Side-chain swaps in a minibinder for an HK97 gp10 family phage protein

A long, positively charged arginine stands at one edge of the binding site on this target, an HK97 gp10 family phage protein from Microbacteriaceae. Beside it lies a largely nonpolar surface formed by two helical stretches and a loop. Structures and outcomes alike were computed rather than measured, so every verdict on binding is a prediction.

Target sequence: MGVRADVQMTVKFGDVMESILAGTVQGMNQAGELLLAKTQEQVPMDEGTLASSGTVVQAKTIGDPVQVVYDTPYAARLHEHPEYNFSTDSNPGAKGKYVEDPAVENRKAMGDVIRSSAQRGQISG

Starting sequence of the 88-residue minibinder: SPSKYTKEEAKEKLEKLRKLSQEIKDKDKKEVLEMLIAAANIAIENPKKYYDKAQRLYNFWKAQGLMPDDKEIEDLYEEIMEMAKNLN

Folding the sequences together gives this model.
């Protein structure tokens, strides 16, 4: 009797389709977390309140969107006005389009995360 | 009228698609298509349980632009899924 024999490793023998779907959804949510981290490099912050409001709304199924949300009254105005003069004292990368631009810039990396997670679901299913 | 498709006919079309996938140069898009081919095979084997799920998976990957951008491949995959939809 060894720890390895009783290992808490989950061996899944089952539904390959469900494993592919679950891996895809997990990858979608991981891509959302990557996007959130990248938006943090660009989000304006004088006191950190806007930056700390960023969250990922996760997908539960493959049909759900994954959303990166900055939920303050001020956030939408700053995002849609890249011509504003943003302070860079606290965040050297502060700018408008702090969600949209990272999403475009990181499209390949996010796609890679989704594909890798889905492929792990295919293999382990 | 009865379904005009058999599992064997759908599998033959799937094998044609598998051969096309071997010629894809973009490794990442090839991997996506190979996953979708596996999903289509599962749907052919048990359409009642898996057709809708395989279709949703295809719709997702096509919408992301991560499938091979090849009309012959897309048309063939969709033909296979239509066959699978009509199997018993």
């Amino acid at each position: 009797m060894g720890v390895r024999a009783d290992v808490q490793m989950t061996v899944k023998f089952g539904d390959v389709m469900e494993s592919i779907l679950a891996g895809t959804v997990q990858g979608m949510n991981q891509a959302g977390e990557l996007l959130l981290a990248k938006t943090q490099e660009q989000v304006p912050m004088d006191e950190g309140t806007l930056a700390s409001s960023g969250t990922v709304v996760q997908a539960k199924t493959i049909g759900d969107p994954v959303q990166v949300v900055y939920d303050t009254p001020y956030a939408a105005r700053l995002h849609e006005h890249p011509e504003y003069n943003f302070s860079t004292d606290s965040n050297p990368g502060a700018k408008g389009k702090y969600v949209e631009d990272p999403a475009v810039e990181n499209r390949k990396a996010m796609g890679d995360v989704i594909r890798s997670s889905a492929q792990r679901g295919q293999i382990s299913g | 009228s009865p379904s005009k498709y058999t599992k064997e006919e759908a599998k033959e079309k799937l094998e044609k698609l598998r051969k096309l996938s071997q010629e894809i140069k973009d490794k990442d898009k090839k991997e996506v298509l190979e996953m979708l081919i596996a999903a289509a095979n599962i749907a052919i084997e048990n359409p009642k349980k898996y057709y809708d799920k395989a279709q949703r998976l295809y719709n997702f990957w096509k919408a992301q632009g991560l499938m091979p951008d090849d009309k012959e491949i897309e048309d063939l995959y969709e033909e296979i899924m239509e066959m699978a939809k009509n199997l018993n």

The binder met the site with its second and third helices. From the second, Asp28, Glu31 and Val32 gathered around that arginine, the target's Arg115, while Met35, Ala39 and Ile42 ran along the nonpolar surface. The third contributed Tyr50, Lys53, Leu57, Phe60 and Trp61. Each candidate carried one swap in the binder and was compared with the parent sequence, the best design up to that point.

For the Y50R candidate, we would expect binding to be far weaker than the parent's. Tyr50, on the third helix, had hydrogen-bonded to the target's Asp15 and rested against both Asp15 and Met17. Arginine might have paired with the aspartate, but it yielded no reliable model of the complex, suggesting that charge could not replace the ring and its hydroxyl.

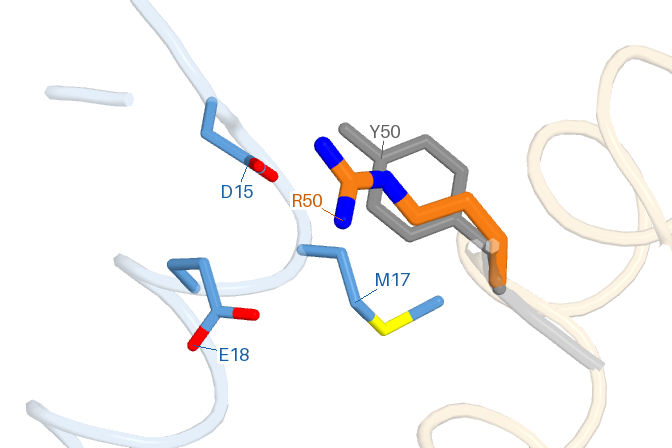
Y50R overlaid on the parent's pose near target Asp15, Met17 and Glu18, with the old side chain gray, the new one orange and target residues blue. These views use one predicted model apiece and draw its polar contacts as dashes; the text goes by what most predictions agree on, which may be fewer bonds.

L36F ranked far below the parent in predicted binding. Leu36, on the second helix, had made no lasting contact with the target, yet with phenylalanine the binder found no convincing placement. The contacts did not explain this, though the ring may have disturbed the binder's own packing.

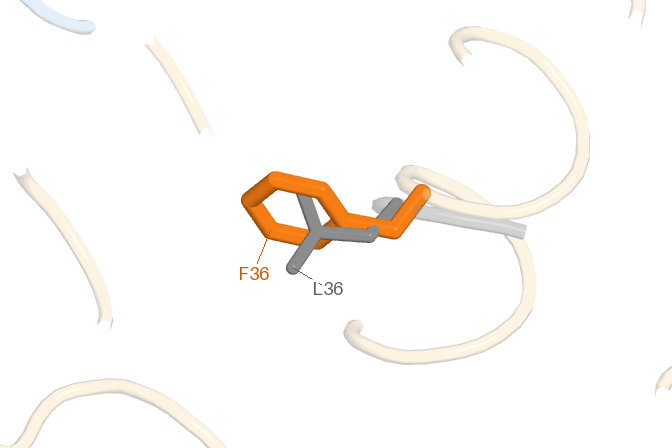
L36F, with no target residue close enough to be drawn.

After W61F, the binder was predicted to gain affinity. Trp61, on the third helix, had lain against the target's Thr24, Ile114 and Arg115. Phenylalanine kept Thr24 and Ile114 but left Arg115, and the binder's loop residue Leu66 now reached Ile114. The smaller ring probably let this nonpolar patch close more snugly. This candidate became the parent sequence.

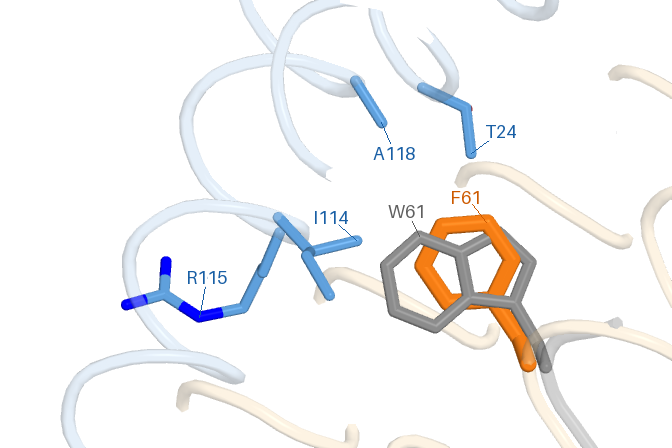
W61F beside target Thr24, Ile114, Arg115 and Ala118.

The F60W candidate showed much poorer modelled binding. Neighbouring Phe60 had nestled among the target's Thr24, Met28, Ile62 and Ile114, and with tryptophan no dependable complex emerged. That hollow seemed to fit a single ring, with little room for a fused pair.

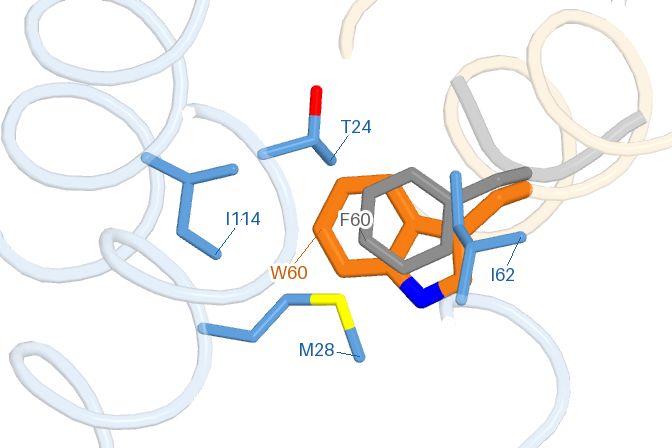
F60W among target Thr24, Met28, Ile62 and Ile114.

The V32D candidate lost predicted affinity. Val32 had leaned on the target's Arg115, and aspartate kept that contact while adding a salt bridge. The binder's Asp28 also gained a backbone hydrogen bond to Arg115, and its Met35 reached Gln119. However, its Glu31 lost both the Arg115 salt bridge and contact with Gln119, Phe61 left Thr24, and Lys29 came near the like-charged arginine. The new ion pair apparently displaced an existing one, at a cost to the surroundings.

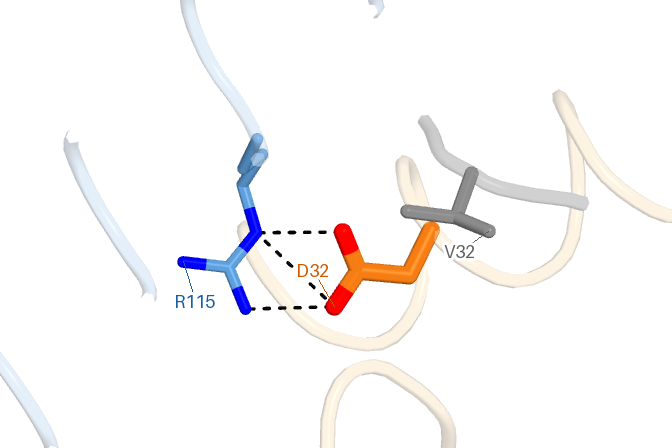
V32D beside target Arg115.

In terms of predicted binding, K4L was neither a gain nor a loss. This loop position near the binder's amino terminus had no persistent target contact as lysine or leucine. Elsewhere, the binder's Arg56 met the target's Ile62, without evident benefit. The swap was not kept.

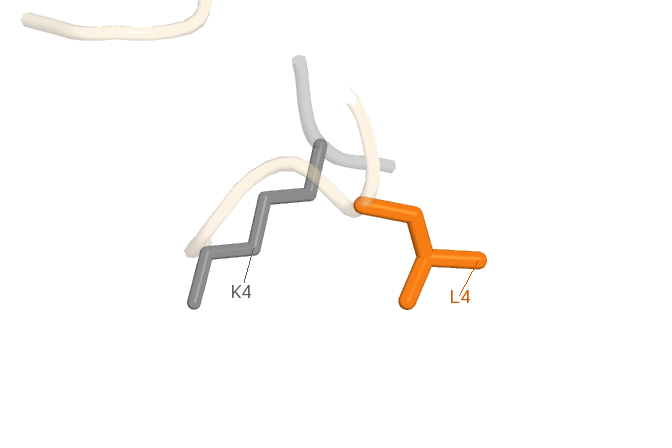
K4L, with no target residue near enough to appear.

With M35I, we would expect binding on par with the parent's. Met35 had touched the target's Ile20, Ala118 and Gln122. Isoleucine held Ile20 and Ala118 and traded Gln122 for Gln119, while the binder's Leu57 picked up Thr24. Either nonpolar side chain seemed able to cover this patch, and methionine stayed.

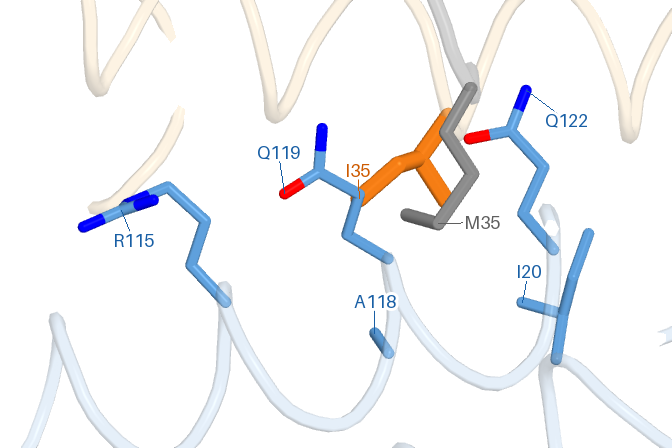
M35I with target Ile20, Arg115, Ala118, Gln119 and Gln122.

A38N outperformed the parent in computed binding. Ala38, on the second helix, had only grazed the target's Gln122, whereas asparagine hydrogen-bonded to it. The binder's Arg56 also settled against Ile62, although its Glu31 gave up a hydrogen bond to Gln119. Amides can both donate and accept hydrogen bonds, which plausibly made asparagine a good partner for glutamine. The parent sequence now carried W61F and A38N.

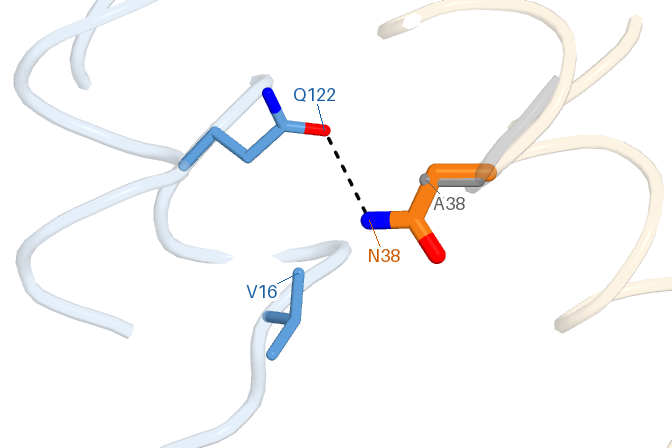
A38N near target Val16 and Gln122.

After R56W, the model pointed to a loss in affinity. Arg56, on the third helix, had rested on the target's Ile62. Tryptophan touched Leu21 and Thr24 as well, but the binder's Phe60 lost its own contact with Ile62. Broader coverage did not help, perhaps because a rigid ring suited this spot less than a flexible, charged chain.

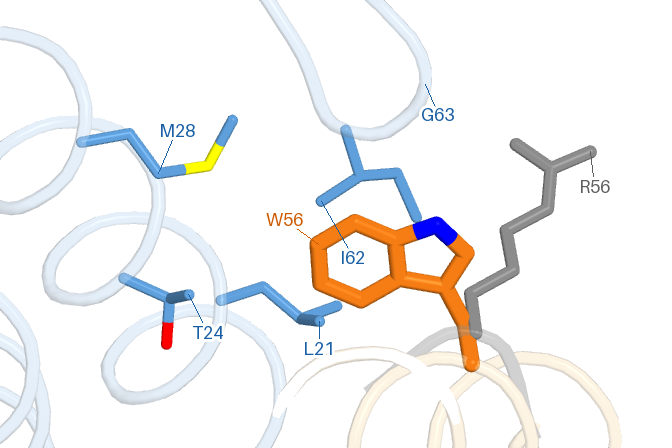
R56W with target Leu21, Thr24, Met28, Ile62 and Gly63.

The I42F candidate showed poorer predicted binding. Ile42, on the second helix, had covered the target's Val16 and Met17. Phenylalanine did so too, but the binder's Lys53 lost contact with Met17. The ring may have been too bulky for the close fit around that methionine.

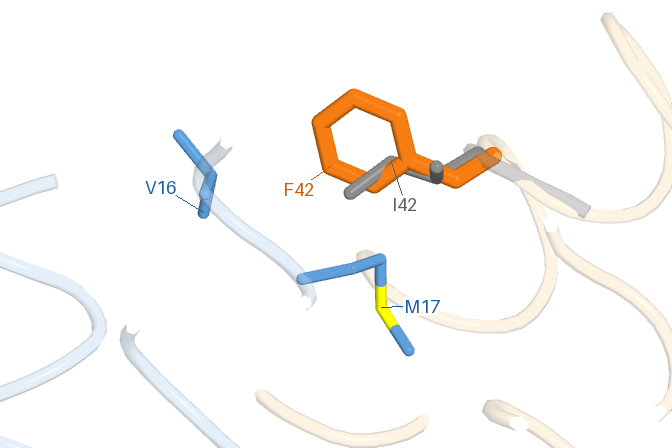
I42F against target Val16 and Met17.

The L57N candidate suffered a large loss of computed affinity. Leu57, on the third helix, had sat against the target's Ile20 and Leu21, and asparagine left the binder without a credible docked arrangement. Although similar in size to leucine, its amide would probably have been buried among hydrocarbons with no hydrogen-bonding partner.

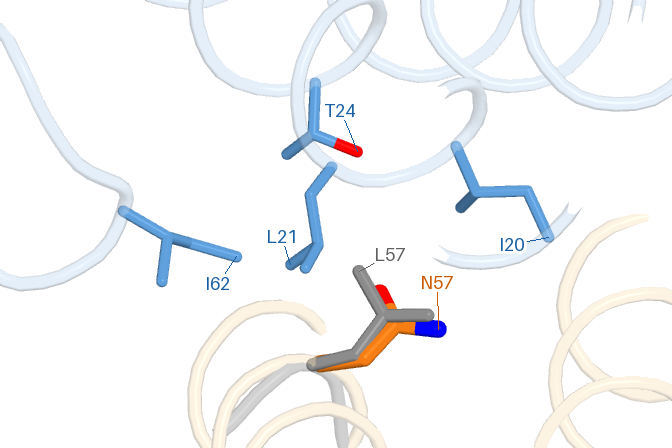
L57N overlaid on the parent's pose near target Ile20, Leu21, Thr24 and Ile62.

For modelled binding, A39E was a long step backward. The methyl group of Ala39 had pressed against the target's Met17, and the glutamate version could not be placed with confidence. A longer, charged side chain presumably had neither room nor compensation in this tight, nonpolar spot.

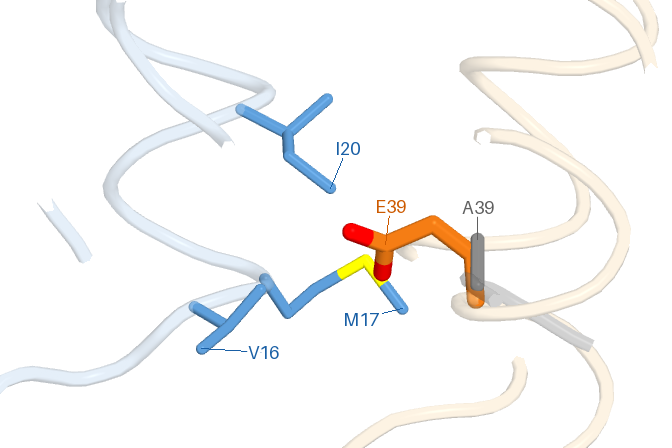
A39E overlaid on the parent's pose near target Val16, Met17 and Ile20.

For I42N, we would expect much weaker binding than the parent's. Where isoleucine had fitted against the target's Val16 and Met17, asparagine scarcely brushed them, and a new salt bridge from the binder's Lys53 to Asp15 did not compensate. Together with I42F, this suggested that the position needed a nonpolar side chain of moderate size.

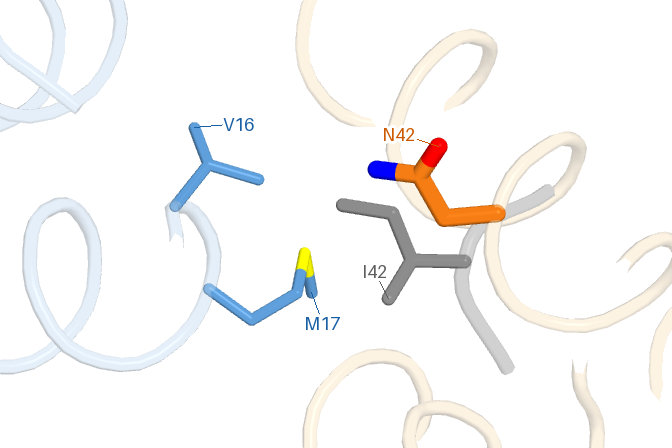
I42N beside target Val16 and Met17.

A63W roughly matched the parent in predicted binding. Neither alanine nor tryptophan at this third-helix position engaged the target consistently, so the added bulk probably lay clear of the interface. Alanine was retained.

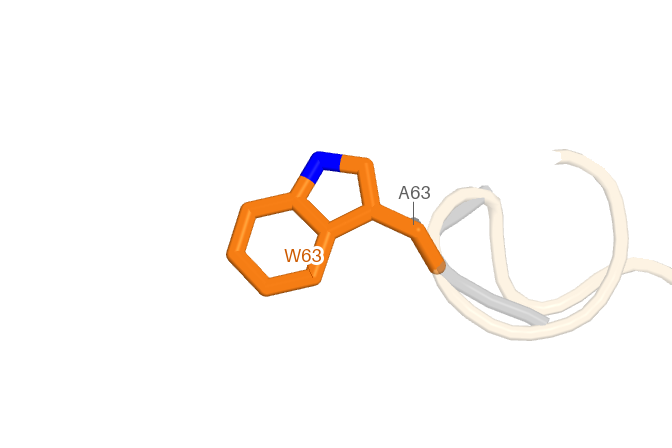
A63W, with no target residue within drawing range.

After I24V, predicted affinity stayed about level with the parent's. The binder's Ile24 lay in a loop without stable target contact, as did valine. Trimming one carbon there seemed to matter little, and the parent sequence stood.

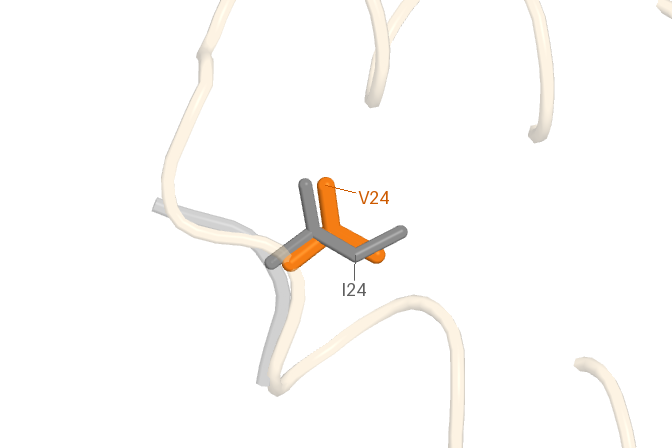
I24V, with no target residue close enough to show.

The R56Y candidate showed poorer computed binding. Tyrosine lay against the target's Ile62 just as arginine had, so the contacts offered no explanation. With tryptophan also faring worse, the position appeared to prefer arginine's flexibility or charge to an aromatic ring.

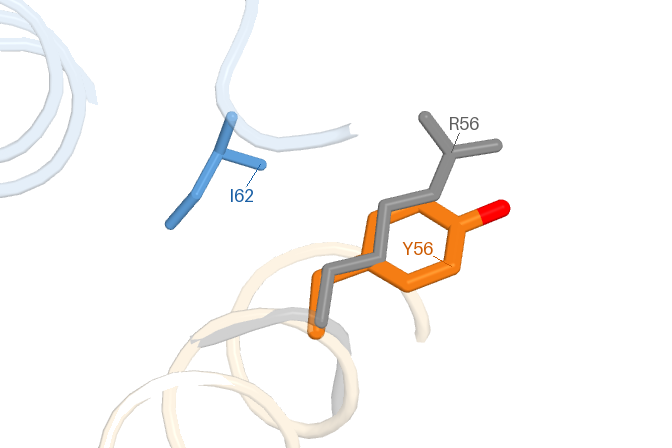
R56Y against target Ile62.

The Q64M candidate was predicted to keep about the same affinity. Gln64, on the third helix, had skimmed the target's Arg107, and methionine skimmed Ile114 instead. Exchanging one marginal contact for another apparently achieved little, and the swap was dropped.

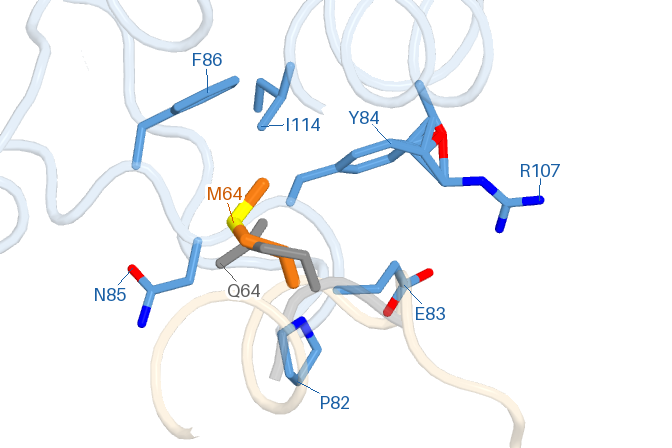
Q64M with target Pro82, Glu83, Tyr84, Asn85, Phe86, Arg107 and Ile114.

The best design overall combined W61F and A38N. It ranked far above the start in predicted binding, and its interface was modelled with confidence.

Final sequence: SPSKYTKEEAKEKLEKLRKLSQEIKDKDKKEVLEMLINAANIAIENPKKYYDKAQRLYNFFKAQGLMPDDKEIEDLYEEIMEMAKNLN

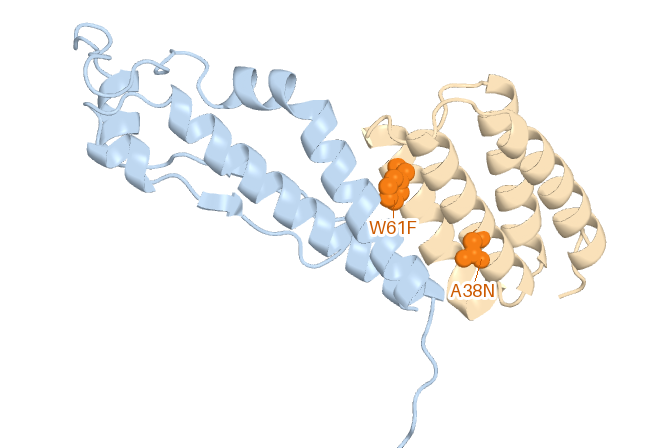
The whole final complex, with the target pale blue, the binder pale orange and the side chains that differ from the start as orange spheres.

On this target, the predictions favored a closely fitted nonpolar core. Around the target's Val16 and Met17, that meant a small alanine at binder position 39 and a mid-sized aliphatic residue at 42. Leucine at 57 covered Ile20 and Leu21, methionine or isoleucine served at 35, and phenylalanine was preferred to tryptophan at both 60 and 61, beside Thr24 and Ile114.

At the rim, the models favored tyrosine at binder position 50 for the target's Asp15, asparagine at 38 for Gln122, and arginine at 56 over Ile62. The binder's Asp28 and Glu31 formed salt bridges with Arg115, and its Lys53 with Glu18, though these positions were never varied. The predictions argued against polar or charged groups in the core, larger rings where the fit was already close, a further acid at 32 beside Arg115, and phenylalanine at 36, even though that position made no steady contact with the target.